Designing a nanobody against a Bacillus YolD-like family protein

The target is a YolD-like family protein from Bacillus: MLPEHVARLNPIIDEQQAEEFEAAIAYAMSVNKPLIFSIYESGVVNQLKGFTQYINYEKKMLHIKELSDDIHFVLLDDIVGVSYD

The starting nanobody, numbered sequentially along its chain: QVQLVESGGGLVQAGGSLRLSCGASGTIISDNLMGWYRQASGKQRELVASILFLGGAVYADSVKGRFTISRDNAKNTVYLQMNSLKPEDTAVYYCKAKVYEGGDTVDYWGQGTQVTVSS

The two are predicted to dock like this:
């Protein structure tokens, strides 16, 4: 368990990882498949399964729809993993 | 209403080139994930290429290095440049727009354009 004072020290993903994540997101959107996102928030990594609806590059934010139809707004900088279901 | 119209298909000899165009109306292509798909006779429709919102691209392994997706935002048109064509590329090619509306997405398809590659 990470201390709260390090909660905003996100793991820095390198440029190659960022490109790999974007490619996986674009592919999943193109074939209408969900992704499993690993999201770092407040010192904890949580998983979110959902369909990427939109990428707001100005705000660096994804709009992700869960199977329950709930919409999550997730900062790109908080994503530390992307995998297929 | 969103409409996509493909053009540029035809008959071409192996090793040749074609450029497909997808003109869009009722939506702005730079706001959407745009892609090209193909369906050969008796097969399922498959992704060929998608263009990312910032202009990067994703390609099927079978077309990497031979096909290039691009767009002209001023003309609201997406292109597929197909080089070094093979008989295996023979298919109906479809343009798709994934449009984000009202918190959800809707897929819009064109009518398709036939590409036939002869030996």
């Amino acid at each position: 368990m990470l201390p709260e004072h390090v909660a905003r020290l996100n793991p820095i993903i390198d440029e190659q990882q960022a490109e790999e994540f974007e490619a996986a997101i674009a592919y999943a959107m193109s074939v209408n498949k969900p992704l499993i996102f690993s999201i770092y928030e407040s010192g904890v990594v949580n998983q979110l399964k959902g369909f990427t609806q939109y990428i707001n590059y100005e705000k660096k934010m994804l709009h992700i729809k869960e199977l329950s139809d709930d919409i999550h707004f997730v900062l790109l900088d908080d994503i530390v993993g992307v995998s297929y279901d | 209403q969103v409409q996509l119209v493909e053009s540029g298909g035809g008959l071409v000899q192996a090793g040749g080139s074609l450029r497909l165009s997808c003109g869009a109306s009722g939506t702005i292509i730079s706001d959407n994930l745009m892609g090209w798909y193909r369906q050969a006779s008796g097969k399922q429709r498959e992704l060929v290429a998608s263009i990312l919102f910032l202009g990067g691209a994703v390609y099927a392994d079978s077309v990497k290095g031979r096909f290039t997706i691009s767009r002209d935002n001023a003309k609201n048109t997406v292109y597929l440049q197909m080089n070094s064509l093979k008989p295996e590329d023979t298919a109906v090619y479809y343009c798709k727009a994934k449009v984000y509306e009202g918190g959800d997405t809707v897929d819009y398809w064109g009518q398709g354009t036939q590409v036939t590659v002869s030996s």

All structures and binding outcomes here are computed predictions, with no experiment behind them.

1. With L33Y and K98R, the binder is predicted to fall far short of the running best, the starting nanobody. Binder L33 in CDR1 rests against target M29 and S30, while K98 in CDR3 touches target M29 and hydrogen-bonds to target N32. The variant has no reliable pose, so crowding by the larger side chains is only a guess.

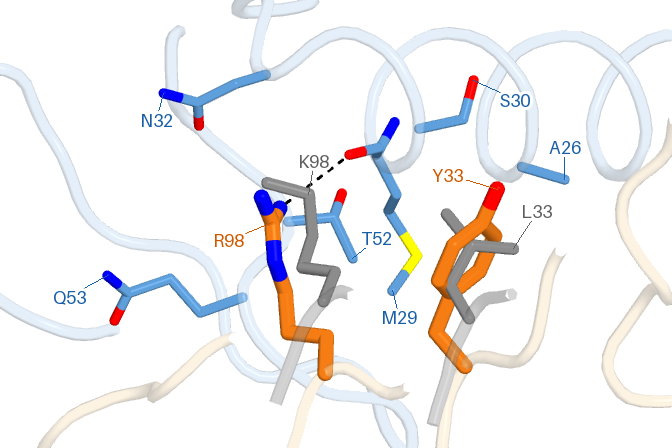
L33Y and K98R near target M29, S30 and N32, with old side chains gray, new ones orange and target residues blue. Here and below, any dashes link polar atoms that lie close in one sampled model; the text goes by what most predictions agree on, which may be fewer bonds.

2. As for D31N, Y100N, T105L and V106I, predicted binding ends up much worse. In CDR3, Y100 lies against target Q53, Y54 and H63 and hydrogen-bonds to H63, while T105 touches Q53. The other two positions make little contact. No convincing complex forms, plausibly because asparagine cannot cover the ring's surface.

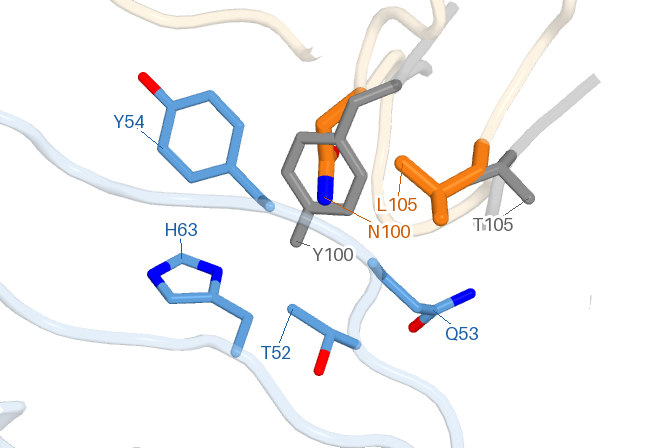
Y100N and T105L beside target Q53, Y54 and H63.

3. The A57T, Y100S, G103Y and T105N variant should bind far less tightly than the running best. Binder A57 has no steady contact, and G103 only grazes the target. Losing the Y100 ring is again a suspect, but four replacements and an uncertain pose prevent individual verdicts.

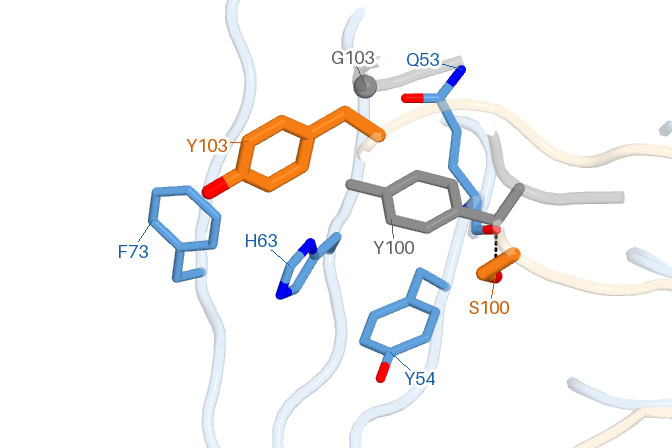
Y100S and G103Y with target Q53, Y54, H63 and F73.

4. Were the binder to take on D31E and L33D, the expected result would be a large loss of binding. Binder D31 only brushes target Y54, whereas L33 covers target M29. Putting a charge against methionine is probably costly, though the model cannot place this design reliably.

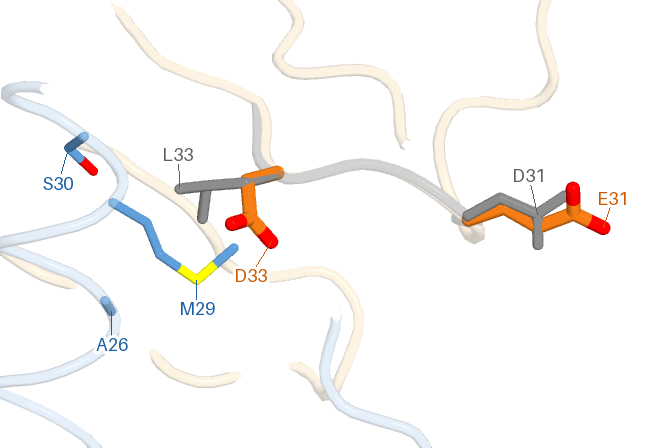
L33D and D31E overlaid on the earlier pose, near target A26, M29 and S30.

5. Comparing L52F and D104W with the running best gives worse predicted binding. L52 in CDR2 sits on target A26, and D104 in CDR3 forms a salt bridge with target K65. Phenylalanine may crowd the helix and tryptophan cannot pair charges, but the new pose is too uncertain to tell which matters.

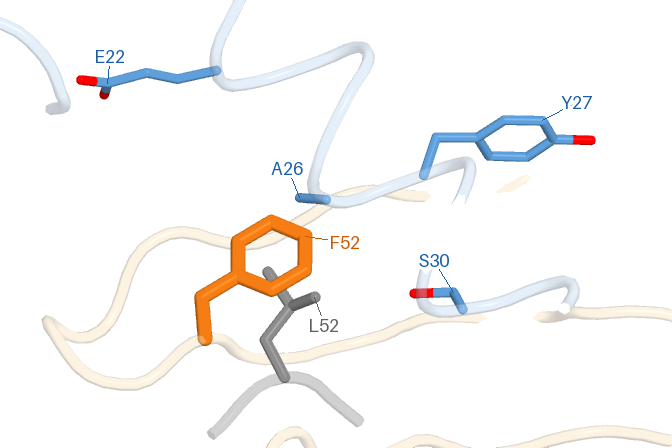
L52F beside target E22, A26, Y27 and S30.

6. Against the running best, S50Q, Y100A and T105L are predicted to leave a much poorer binder. S50 in CDR2 hydrogen-bonds to target S30, and glutamine may be too long for that spacing. Alanine also removes the Y100 ring, and no dependable pose emerges.

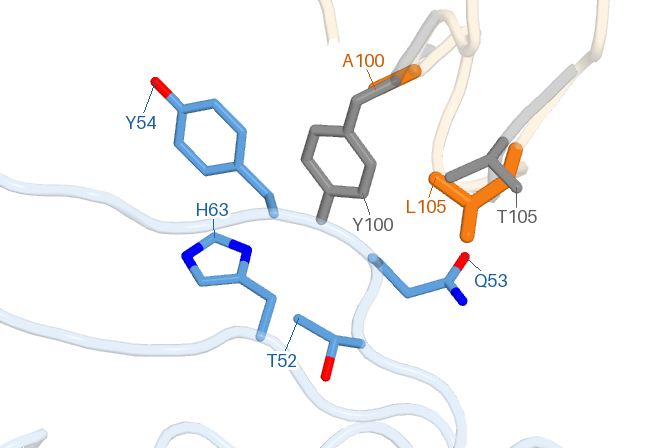
Y100A and T105L overlaid on the earlier pose, with target Q53, Y54 and H63.

7. Assessed with L33F and S50F, the binder greatly underperforms the running best in the prediction. Both original side chains meet target S30. Two rings converging on that helical residue probably lack room, which would fit the absence of a settled pose.

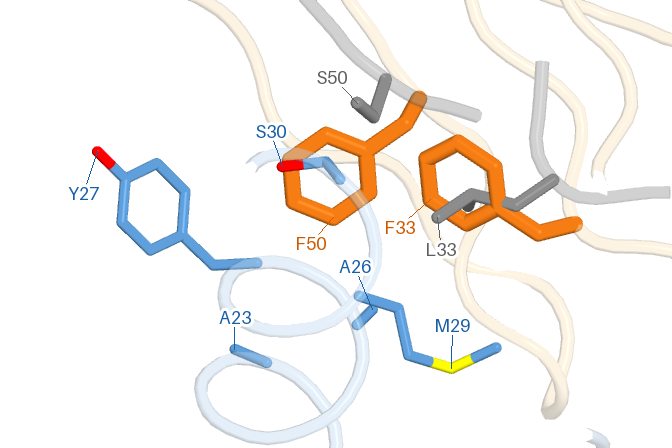
L33F and S50F around target A26, Y27, M29 and S30.

8. As for L52V and K96Y, modelled binding ends up better, and this design becomes the running best. V52 touches target E22 and I55 as well as A26, suggesting that the shorter side chain seats more closely. Y96 gives up the lysine's hydrogen bond to the target S30 backbone. Elsewhere, binder S30 gains contact with target Y57 and binder D31 bonds to target Y54, while F53 leaves target Y57 and Y100 leaves target H63. Neither replacement can be credited alone.

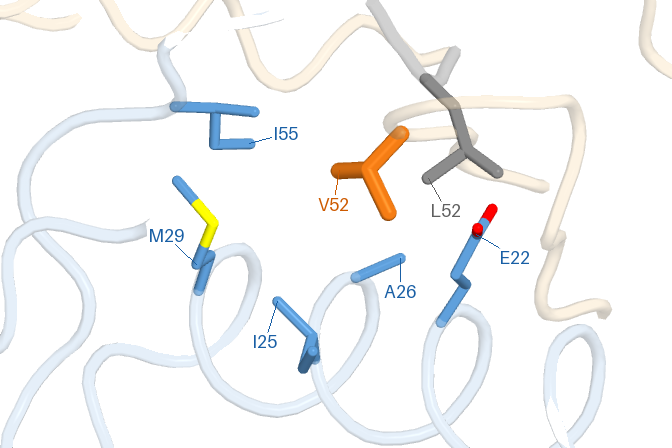
L52V among target E22, A26, M29 and I55.

9. The S50I, I51Y and G56I variant is expected to bind much more weakly than the running best. Binder I51 scarcely reaches the target, but S50 bonds to target S30 and the G56 backbone to target E22. Three bulkier residues may keep CDR2 off this helix, although there is no trustworthy pose to check.

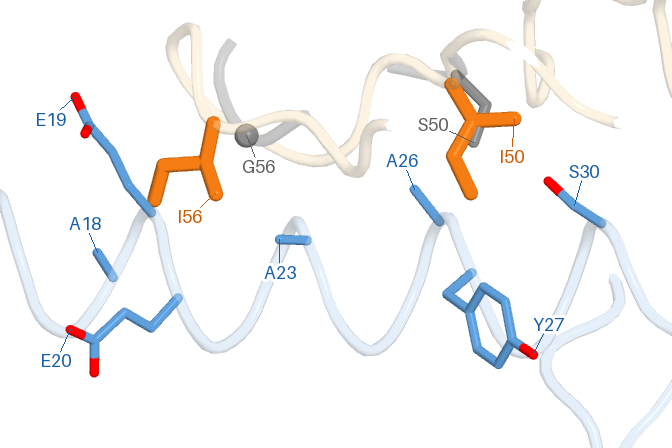
G56I and S50I overlaid on the earlier pose, near target E19, A23, Y27 and S30.

10. Were the binder to adopt S30I, S50F and F53Y, predicted binding would drop sharply. Binder S30 touches target Y57, and F53 nestles among target E22, I55, K60, L62 and L76. A hydroxyl may suit that partly hydrophobic site poorly, and position 50 again trades a hydrogen bond for bulk. The new contacts are unresolved.

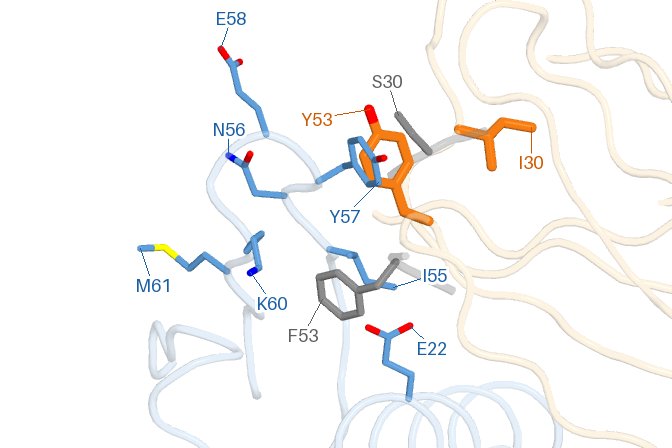
F53Y and S30I overlaid on the earlier pose, near target E22, I55, Y57 and K60.

11. Set beside the running best, S50A and D104Y come out worse in computed binding. A50 only skims target A26 and S30, without the hydrogen bond. Binder D104 merely grazes target Q53 in the running best, and Y104 makes no lasting contact. The missing serine hydroxyl therefore seems the likelier cause.

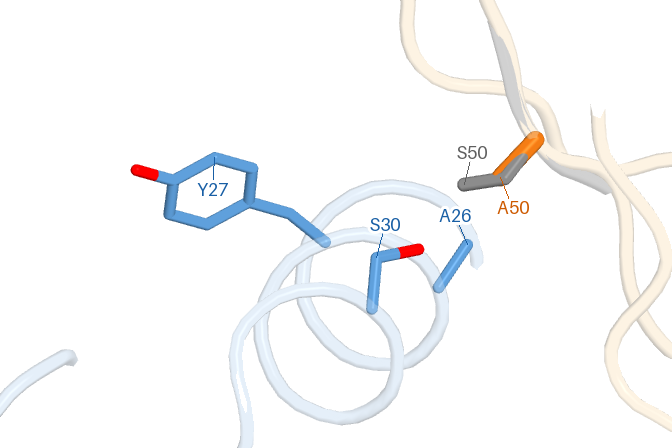
S50A facing target A26, Y27 and S30.

12. Against the running best, F53G, L54R, Y96K and G103Y are predicted to make a better binder, and all four carry forward. Restored K96 bonds to the target S30 backbone, and Y103 reaches target I71 and F73, hydrophobic partners well suited to a ring. G53 gives up the phenylalanine's packing, while R54 stays against target Y57. The pose shifts: the V52 and G55 backbones now bond to Y57, framework L47 meets target V31, and binder S30 and D31 lose their hold on target Y57 and Y54. Glycine may let CDR2 rearrange, but the contributions cannot be separated.

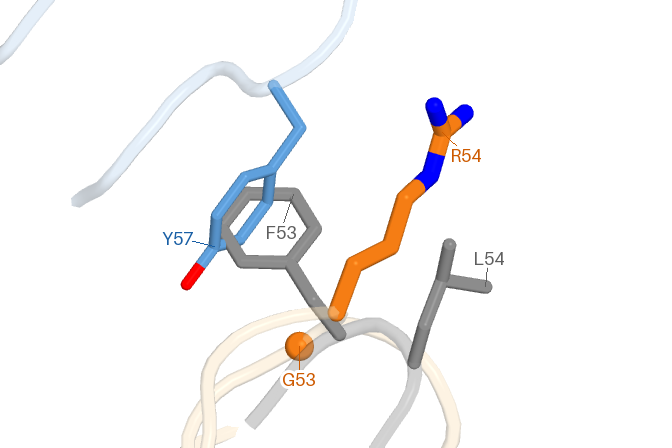
F53G and L54R beside target Y57, with the old binder overlaid on the new pose.

13. With S50N, G55P and Y100F, the binder is predicted to perform far below the running best. Each original residue makes a hydrogen bond, to target S30, Y57 and H63 respectively. Asparagine changes the reach, proline constrains the backbone and removes its NH, and phenylalanine lacks the hydroxyl. Any of these could explain why no clear pose appears.

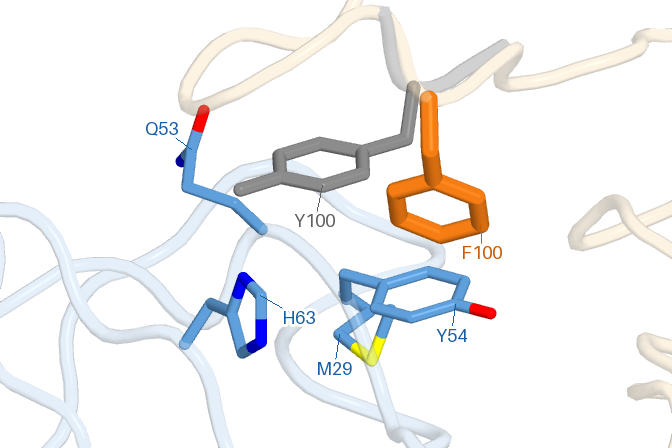
Y100F overlaid on the earlier pose, with target M29, Q53, Y54 and H63.

14. As for G102D, D104E and T105S, predicted binding ends up better, giving a new running best. D102, like the glycine, has no steady contact, and E104 keeps the salt bridge to target K65. S105 retains threonine's packing and backbone bond to target Q53 and adds a side-chain hydrogen bond, while K98 gains contact with target M29. The smaller serine may orient its hydroxyl more freely, though it is not tested alone.

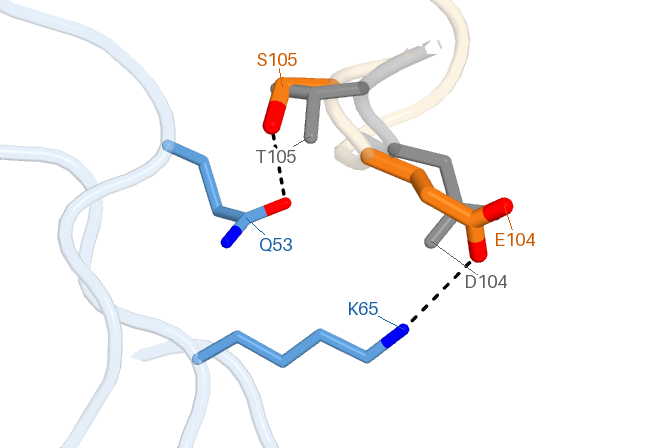
T105S and D104E with target Q53 and K65.

15. The N32D, Y100S and S105N variant is expected to bind less tightly than the running best. Binder position 32 goes from no steady contact to brushing target Y54, and N105 still bonds to target Q53. S100 keeps Y54 but loses Q53 and H63, which probably accounts for the decline.

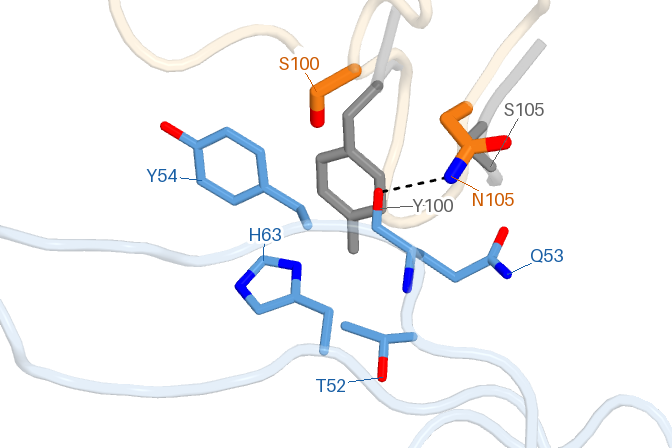
Y100S and S105N beside target Q53, Y54 and H63.

16. Were the binder to take on R54L, V58A, Y100S and Y103G, the modelled result would be a loss of binding. L54 gains target K60 and L76 but forfeits the arginine's salt bridge to target E58, while A58 keeps target A26 and Y27. S100 loses target Q53 and H63, and G103 no longer covers target I71 and F73. V52 also loses target M29 and Y57. New CDR1 contacts with target Y54 and Y57 apparently do not compensate.

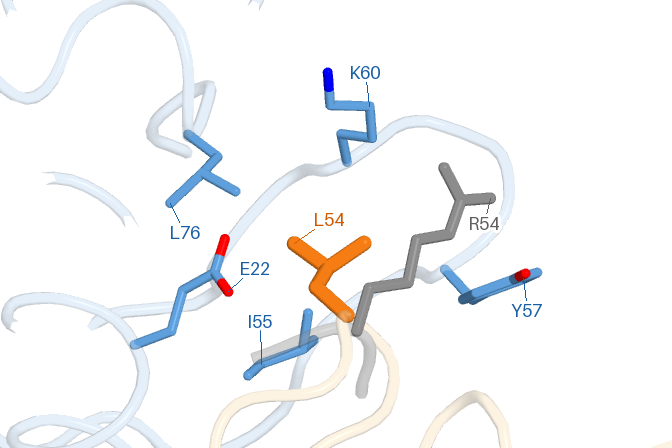
R54L near target Y57, K60 and L76, with the old binder overlaid on the new pose.

17. Relative to the running best, Y100I and S105H give far worse computed binding. Both original residues touch target Q53. Isoleucine cannot reproduce the tyrosine's bond to target H63, and histidine may crowd Q53, but the model offers no firm placement.

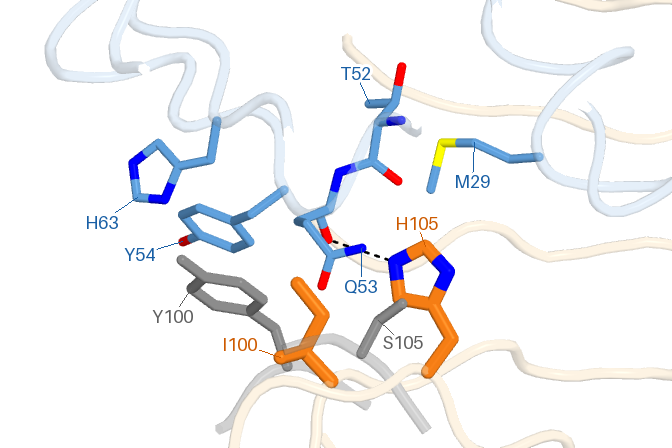
Y100I and S105H around target Q53, Y54 and H63.

18. Against the running best, D31I, L33Y, G53S and Y100S are predicted to leave a much poorer binder. Binder D31 and G53 make only glancing contacts, so disturbing L33 on target M29 and Y100 around target H63 is the likelier problem. The pose is too uncertain to confirm this.

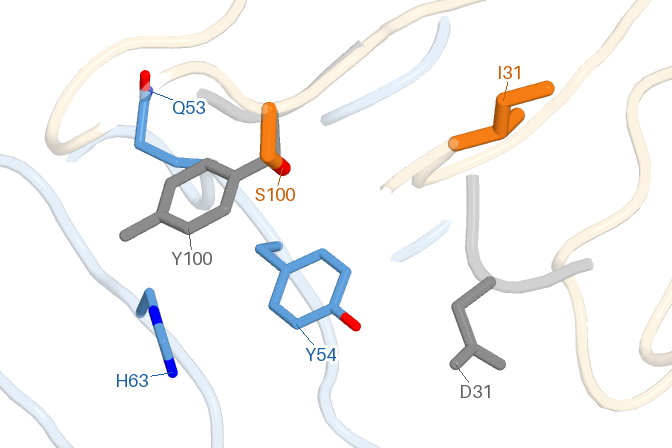
Y100S and D31I overlaid on the earlier pose, near target Q53, Y54 and H63.

The overall best is design 14, predicted to bind far better than the start. It carries L52V, F53G, L54R, G102D, G103Y, D104E and T105S: QVQLVESGGGLVQAGGSLRLSCGASGTIISDNLMGWYRQASGKQRELVASIVGRGGAVYADSVKGRFTISRDNAKNTVYLQMNSLKPEDTAVYYCKAKVYEDYESVDYWGQGTQVTVSS

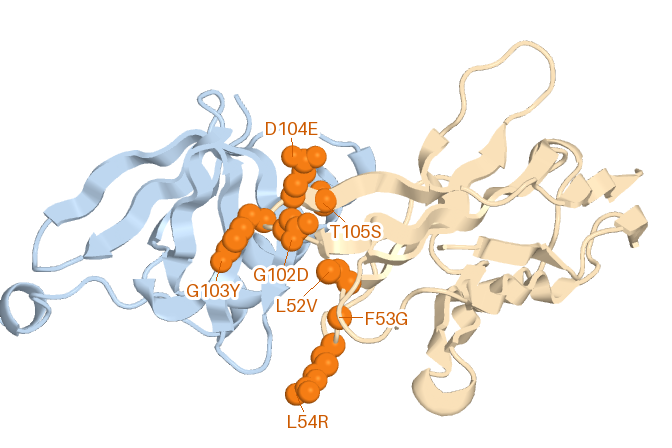
The final complex, with the target pale blue, the binder pale orange and side chains that differ from the start as orange spheres.

The predictions favor a close fit against the target helix from A26 to V31. On the binder, that means leucine at 33, serine's small hydroxyl at 50 and compact hydrophobic residues at 52 and 58, supported by framework L47. Binder Y37 and K96 bond to the target S30 backbone, and K98 and D107 to target N32. At the target's Y57–E58 loop, they favor a CDR2 with glycines at 53 and 55, backbone hydrogen bonds to Y57 and arginine at 54 opposite E58.

Across the target's strands, the favored CDR3 has tyrosine at 100 for Q53, Y54 and H63, an aromatic ring at 103 for I71 and F73, an acid at 104 for K65 and a small polar residue at 105 for Q53. Every replacement is tested alongside others, so these preferences are inferences. The predictions argue most consistently against replacing Y100, putting a ring or an acid at 33, and enlarging S50 or removing its hydroxyl.